Student: The target is a bacterial YdhG-like domain-containing protein: MKRRTTGTRRKATSAKANKPKTHDDYLAAVAEDKRAALQKLRQAIKSAAPKAEECVSYQVPTFRLNGRFLVAYGAATNHCAFYPGSTVKALKDELKGYDTGNGTIRFPASKPLPTGLVRKLVRLRIEETG

The starting binder is a nanobody, numbered sequentially along its chain: QVQLVESGGGSAQPGGSLRLSCAVSGSFDLVLVMGWFRQAPGKQRELVARILIFDGSTNYADSVKGRFTISRDNGWNTVYLQSNSLKPEDSAVYYCNVIAESSSPSGGQDYWGQGTQVTVSS

Predicted complex (target, then binder):
């Protein structure tokens, strides 16, 4: 066989039949620049919530703490996203200048979110979900 | 609580258009899926269109492909259904549906609007 032997990562609309089961599976299907930025984000989340469990919910890599949704992240076609929930509103002043929505912070792969900001959002999330 | 408010329903002639909107408000952790379902009298509720936050991908019922378009705003606060080339068989109550993460250990939950009537004259 000689065909194409190995999948290098491809830029992805990885929506189809293969549902990722782990954060590693999800990130393996993401374009390299976004993967690097999201791994940084993932590690910042883990550092602030070391007891949180990783899972994949509706194809979204998610962190749960004590069985409850904590935060999530993901890749879109043209950006990365962090989903810290209602803490976006709580920290609106510190998030001025960021592309924010309802519970969402969007950022380009070339400008990962600062680790300190991510940790602060996650810690506030822990207080909210108690 | 996630709250859903539909608007934009009403009457249309065959071949006409309507734009449905659903405003999503209240406390929620993360919206995962937004969609539209419909139910005609004596029939089961059926999927019309949905859009996933994961990658923005969409799915349509075969009966509406090429005529209906689902979209949403950047903040995922509003989902739209642009309904073109309407036919009498499109007459139904249209329901907004959202799947969102919550603090519940059971994971994501379905939320439903109260529905908006679409009537296409025959």
């Amino acid at each position: 066989m000689k065909r194409r032997t190995t999948g290098t990562r491809r830029k992805a609309t990885s929506a189809k039949a293969n549902k990722p089961k782990t954060h590693d599976d999800y990130l393996a299907a993401v374009a390299e620049d976004k993967r690097a930025a999201l791994q940084k984000l993932r590690q910042a989340i883990k550092s602030a919530a070391p007891k949180a469990e990783e899972c994949v919910s509706y194809q979204v890599p998610t962190f749960r703490l004590n069985g409850r949704f904590l935060v999530a992240y993901g890749a879109a076609t043209n950006h990365c996203a962090f989903y810290p929930g209602s803490t976006v509103k709580a920290l609106k002043d510190e998030l001025k200048g960021y592309d924010t929505g309802n519970g969402t912070i969007r950022f380009p792969a070339s400008k990962p979110l600062p680790t300190g900001l991510v940790r602060k959002l996650v810690r506030l999330r822990i207080e909210e979900t108690g | 609580q996630v709250q859903l408010v539909e608007s934009g329903g009403g009457s249309a002639q065959p071949g006409g258009s309507l734009r449905l909107s659903c405003a999503v408000s209240g406390s929620f952790d993360l919206v995962l899926v937004m969609g539209w379902f419909r139910q005609a009298p004596g029939k089961q509720r059926e999927l019309v269109a949905r859009i996933l936050i994961f990658d923005g991908s969409t799915n349509y019922a075969d009966s509406v492909k090429g005529r209906f378009t689902i979209s949403r705003d950047n903040g995922w606060n509003t989902v739209y259904l642009q309904s073109n080339s309407l036919k009498p068989e499109d007459s139904a109550v249209y329901y907004c549906n959202v799947i969102a993460e919550s603090s519940s250990p059971s994971g994501g939950q379905d939320y439903w609007g109260q529905g908006t009537q679409v009537t296409v004259s025959s």

How does it sit on the target?

Tutor: The structures, and every verdict on whether binding rises, falls or holds, come from computation rather than measurement. In CDR1, Leu30 lies against the target's Phe69 and Tyr83, Leu32 against its Tyr58 and Val60, and Phe28 against its Asn102, while Asp29 forms a salt bridge with its Arg125. In CDR2, Ile53 meets the target's Tyr83, and Phe54 its Tyr26 and Gln59. In CDR3, Ile99 rests on the target's Tyr58, and Glu101 reaches its Ser57, Arg64 and Phe69. The framework's Asn77 hydrogen-bonds to the target's Asn102.

Student: Call the best design so far the template, and compare each mutant with it. Take L30Y/S103W. Leu30 sits against the target's Phe69 and Tyr83, and Ser103 in CDR3 grazes its Arg68. Does the pair improve predicted recognition?

Tutor: No, predicted recognition worsens greatly. No reliable binding pose emerges, so there are no new contacts to describe. The larger aromatic side chains may not fit, but either change could be responsible.

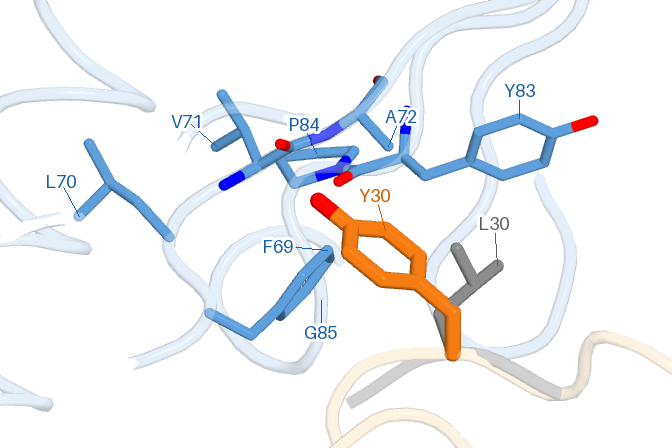
L30Y laid onto the template's pose near the target's Phe69 and Tyr83, with the old side chain gray, the new one orange and target residues blue. Throughout, dashed lines are the polar contacts of just the one model drawn; the text counts only contacts that most of the models share.

Student: Glu101 hydrogen-bonds to the target's Ser57, forms a salt bridge with its Arg64 and leans on its Phe69. Suppose I say E101I would impair recognition. True?

Tutor: True, recognition is predicted to be severely impaired, and again the pose is uncertain. Isoleucine can make neither polar interaction, which suggests that the carboxylate helps anchor CDR3.

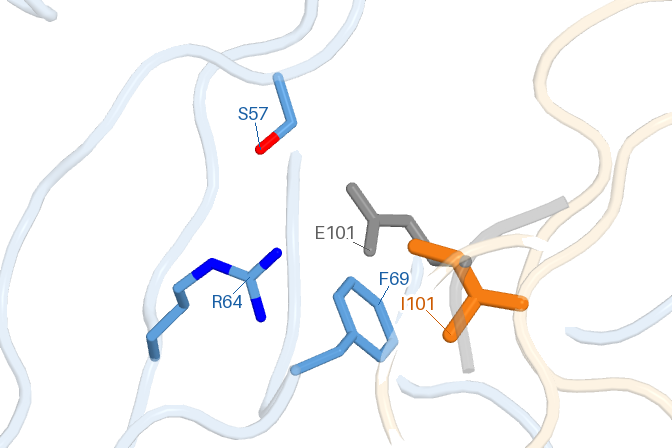
E101I beside the target's Ser57, Arg64 and Phe69.

Student: Phe54 lies against the target's Tyr26 and Gln59. How would you characterise the effect of F54G?

Tutor: Favourable: predicted binding improves, and this becomes the template. Gly54 only brushes the target's Tyr26, Tyr58, Gln59, Val60 and Ala75, so its contacts hardly explain the gain. Perhaps losing the ring relieves crowding, or glycine lets CDR2 bend more comfortably.

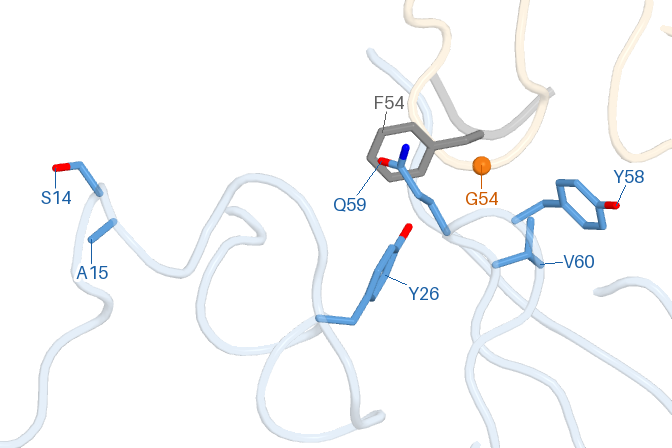
F54G near the target's Tyr26, Tyr58, Gln59 and Val60.

Student: Also in CDR2, Leu52 rests on the target's Gln59 and Ile53 on its Tyr83. What do you predict for complex formation with L52R/I53L?

Tutor: It is predicted to be favoured, so both changes join the template. Arg52 makes only slight contact with Gln59, Leu53 stays against Tyr83, and the binder's Phe28 loses the target's Asn102. Leucine's different branching might suit the aromatic ring, but the contacts show no clear cause, and neither change can take the credit alone.

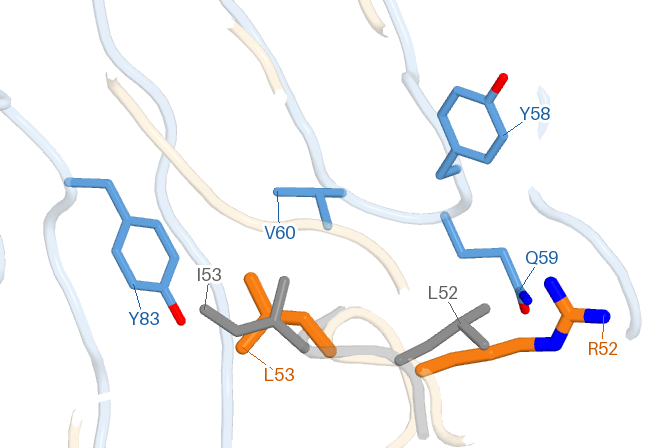
L52R/I53L with the target's Tyr58, Gln59, Val60 and Tyr83.

Student: Leu30 still touches the target's Phe69 and Tyr83, and Ser103 skims its Arg68. What's the binding verdict on L30I/S103T?

Tutor: Indifferent: no real change is predicted, and the template stays. Ile30 keeps both aromatic partners. Thr103 contacts the target's Arg68 and Thr129, and hydrogen-bonds to its Arg125 and Phe69 backbone. The binder's Phe28 regains Asn102 and its Ser106 bonds to the target's Arg64, but Glu101 loses its bond to Ser57. Gains and losses may cancel.

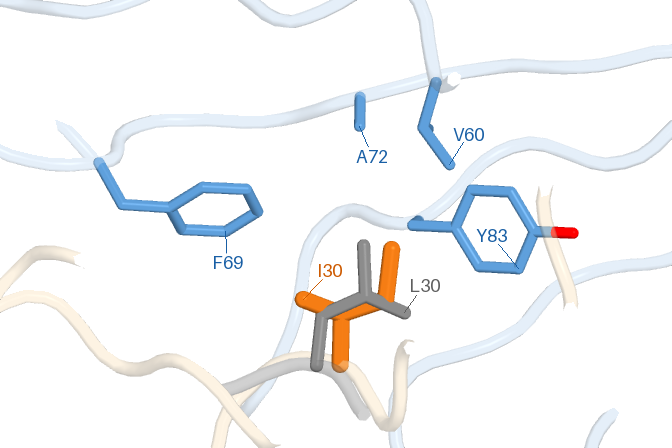
L30I among the target's Val60, Phe69, Ala72 and Tyr83.

Student: Gly108 in CDR3 lightly touches the target's Tyr58 and Arg64. Does G108F confer better recognition?

Tutor: No, recognition is predicted to be far worse, so the glycine stays for now. Phe108 does lie against Tyr58, but such a large ring probably crowds this spot or disturbs the loop.

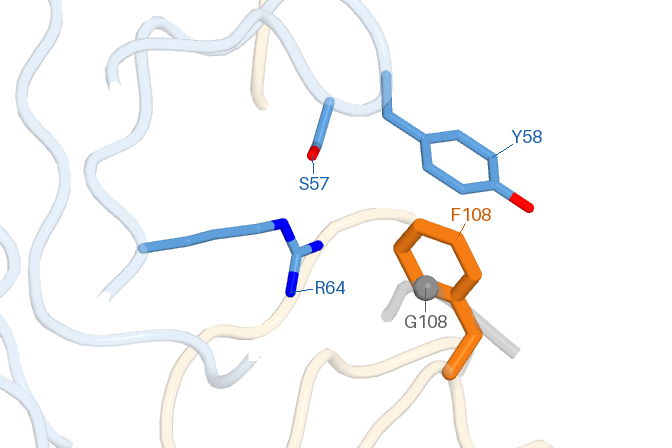
G108F near the target's Ser57, Tyr58 and Arg64.

Student: Gly54 has only glancing contact with the target's Tyr26, Tyr58, Gln59 and Val60. Is it true that G54L would impair recognition?

Tutor: True, the prediction is poorer recognition, and the template is kept. Leu54 presses against the target's Tyr26, Val60 and Gly74, and the binder shifts its pose. That suggests the side chain fits only by displacing the binder.

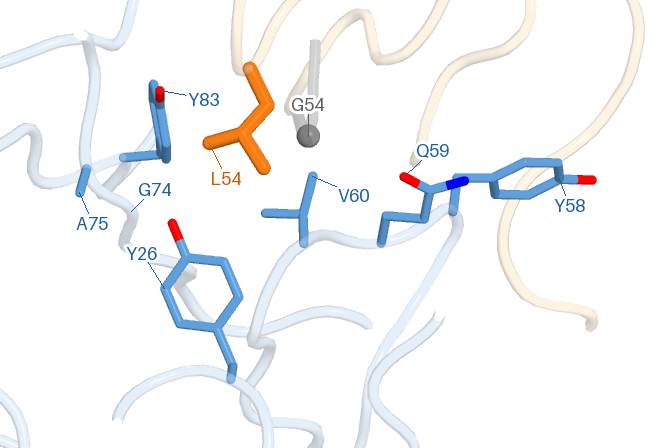
G54L with the target's Tyr26, Val60 and Gly74.

Student: Back to Glu101, which engages the target's Ser57, Arg64 and Phe69. Characterise the effect of E101R.

Tutor: Unfavourable: predicted binding suffers, so it is dropped. Arg101 gives up those partners and lies against the target's Tyr58, while the binder's Pro105 gains contact with its Arg68. As with isoleucine, the missing carboxylate is the likely cause, and a positive charge is a poor match for Arg64.

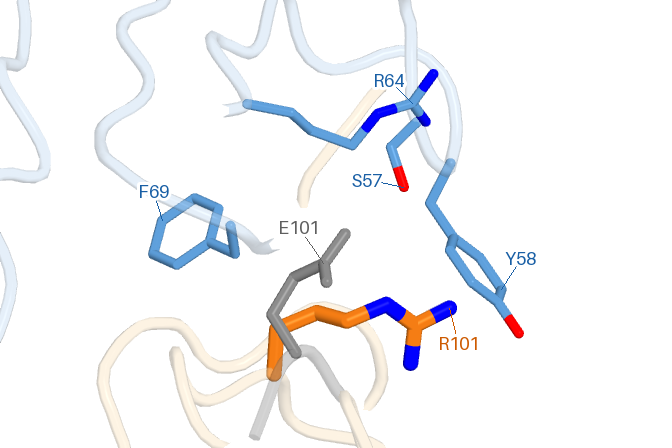
E101R among the target's Ser57, Tyr58, Arg64 and Phe69.

Student: Arg52 just reaches the target's Gln59, and Glu101 has its bonds to Ser57 and Arg64 and its contact with Phe69. Predict the outcome of R52H/E101H.

Tutor: Complex formation is predicted to be disfavoured, and neither change is kept. His52 touches Gln59 just as lightly. His101 retains Phe69 but loses the hydrogen bond and salt bridge, making it the likelier culprit, though this pair cannot settle that.

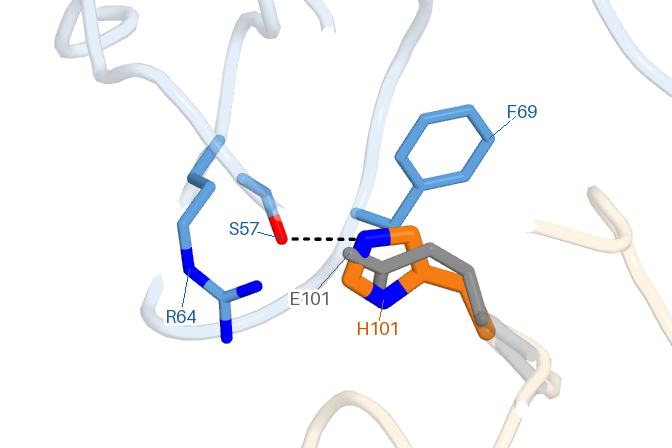
E101H beside the target's Ser57, Arg64 and Phe69.

Student: What's the verdict on G54I, where the glycine skirts the target's Tyr26, Tyr58, Gln59 and Val60?

Tutor: Unfavourable: weaker predicted binding, so Gly54 remains. Ile54 settles against Tyr26, Gln59 and Val60. Phenylalanine, leucine and isoleucine all make firmer contact here than glycine, yet fare worse, which points to a need for space or backbone freedom.

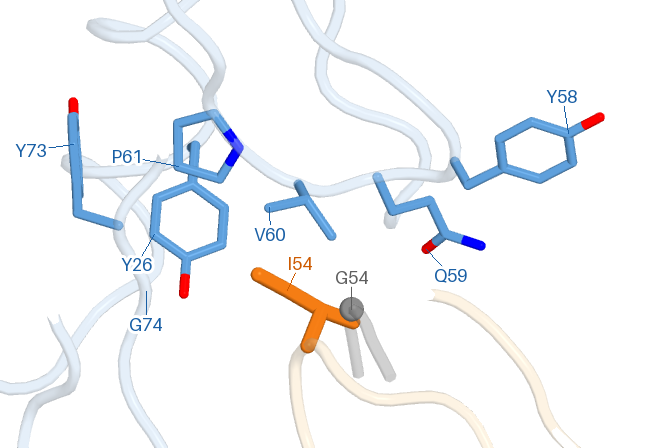
G54I near the target's Tyr26, Gln59 and Val60.

Student: Gly108 still grazes the target's Tyr58 and Arg64. Does G108A improve recognition?

Tutor: Yes, predicted recognition improves, and Ala108 enters the template. Its methyl group rests on Tyr58, and the binder's Pro105 now meets the target's Arg68. A methyl plausibly fills a gap too small for phenylalanine, and may also steady the loop.

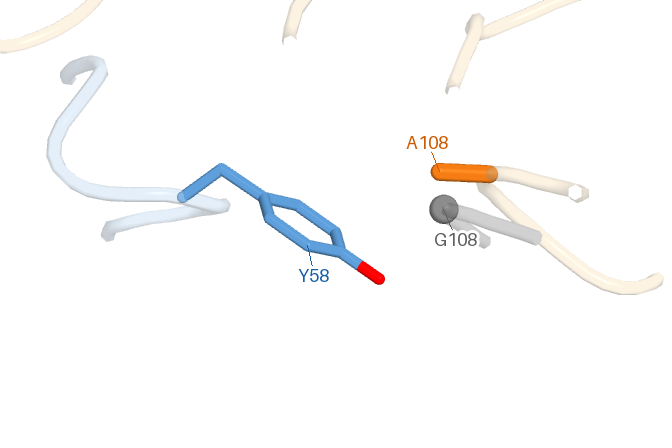
G108A next to the target's Tyr58.

Student: In this template, Leu53 sits against the target's Val60 and Tyr83. L53A would impair recognition: true?

Tutor: True, a large impairment is predicted, so leucine stays. Ala53 holds no lasting contact with the target, and the binder's Asp55 also loses its hold on the target's Gln59. Leucine's reach into this hydrophobic patch seems to position the rest of CDR2.

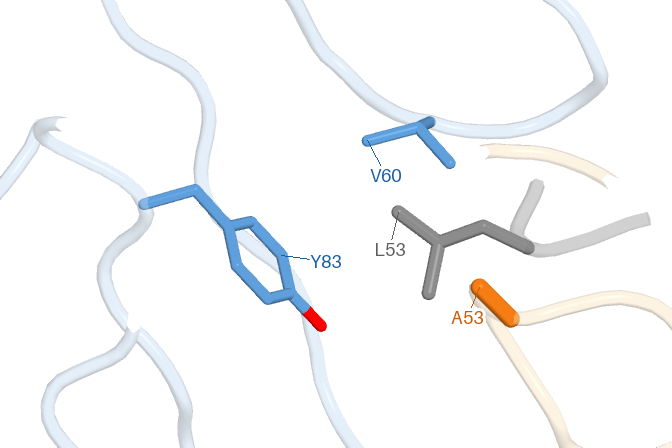
L53A with the target's Val60 and Tyr83.

Student: Asp29 touches the target's Phe69 and Gly85, hydrogen-bonds to its Ser86 backbone and pairs with its Arg125. Ile99 leans on its Tyr58. How would you characterise D29S/I99L?

Tutor: Unfavourable: binding is expected to suffer, and the template is unchanged. Leu99 still meets Tyr58, whereas Ser29 keeps only Phe69. The lost salt bridge and hydrogen bond are the likelier explanation, although neither change is isolated.

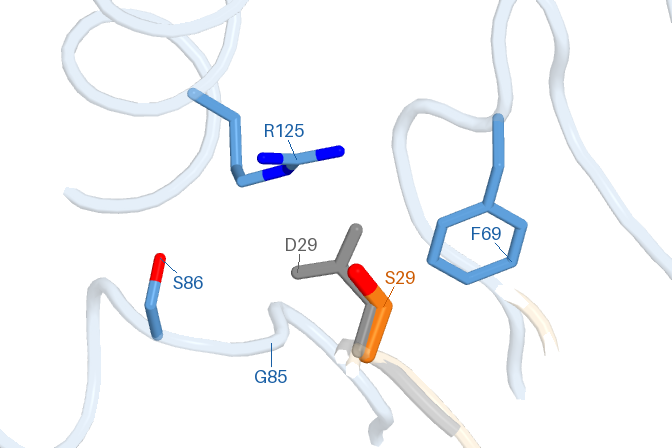
D29S among the target's Phe69, Gly85, Ser86 and Arg125.

Student: Asp55 in CDR2 lies against the target's Gln59 and hydrogen-bonds to it. What is the prediction for D55L?

Tutor: Complex formation is predicted to be disfavoured, so Asp55 is retained. Leu55 touches the target's Ala76 instead. That small hydrophobic contact apparently cannot replace a polar partner for the glutamine.

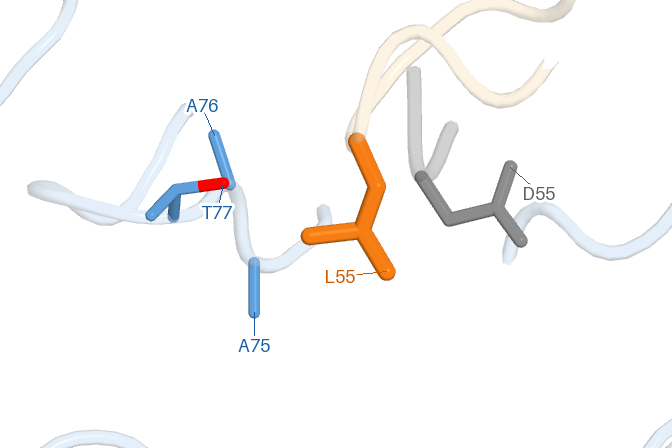
D55L near the target's Ala75, Ala76 and Thr77, with the old binder laid onto the new pose.

Student: Glu101 holds the target's Ser57, Arg64 and Phe69, while Ser104 in CDR3 brushes its Arg68. What's the verdict on E101L/S104K?

Tutor: Unfavourable: weaker binding is predicted, and both are dropped. Leu101 keeps only Phe69, and Lys104 puts a positive charge near Arg68. The pose shifts, with the binder's Ser106 bonding to the target's Gly67 backbone and Pro105 leaving Arg68. Both the lost carboxylate and charge repulsion could contribute.

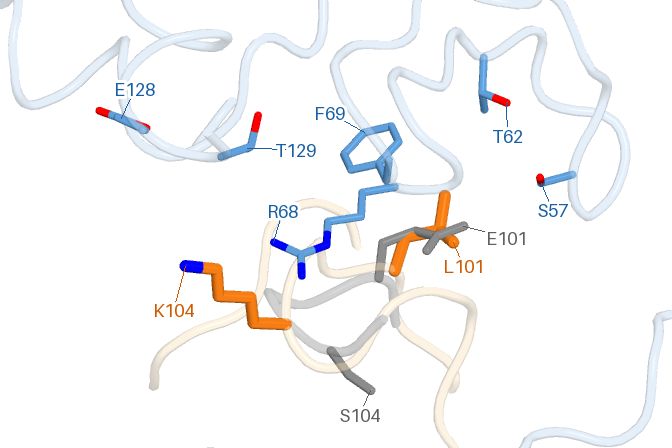
E101L/S104K near the target's Ser57, Arg68 and Phe69, with the old binder laid onto the new pose.

Student: Which design comes out best overall?

Tutor: The one carrying L52R/I53L/F54G/G108A. Its predicted binding is far better than the starting design's, and its interface is modelled with confidence.

Its sequence is: QVQLVESGGGSAQPGGSLRLSCAVSGSFDLVLVMGWFRQAPGKQRELVARIRLGDGSTNYADSVKGRFTISRDNGWNTVYLQSNSLKPEDSAVYYCNVIAESSSPSGAQDYWGQGTQVTVSS

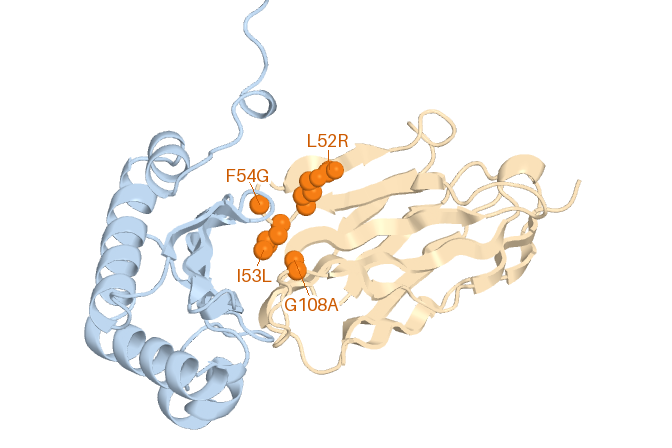
The whole final complex, with the target pale blue, the binder pale orange and side chains that differ from the start as orange spheres.

Student: So what does this target want from a binder?

Tutor: The predictions favour hydrophobic side chains of the right size over its strand residues and neighbouring loop. Leu53 covers the target's Val60 and Tyr83, and alanine seems too short for that job. Leu30 meets its Phe69 and Tyr83, where isoleucine appears tolerated. The binder's Leu32, Val33, Ile99 and Ala108 gather around its Tyr58, though only alanine is shown to help there.

Around that patch, they favour acidic side chains: Glu101 for the target's Ser57 and Arg64, Asp55 for its Gln59 and, less certainly, Asp29 for its Arg125 and Ser86 backbone. They also favour glycine at binder position 54. They weigh against bulk at 54 or 108, giving up the carboxylate at 101 and, on evidence from paired changes only, large aromatics at 30 and 103 or a positive charge beside the target's Arg68.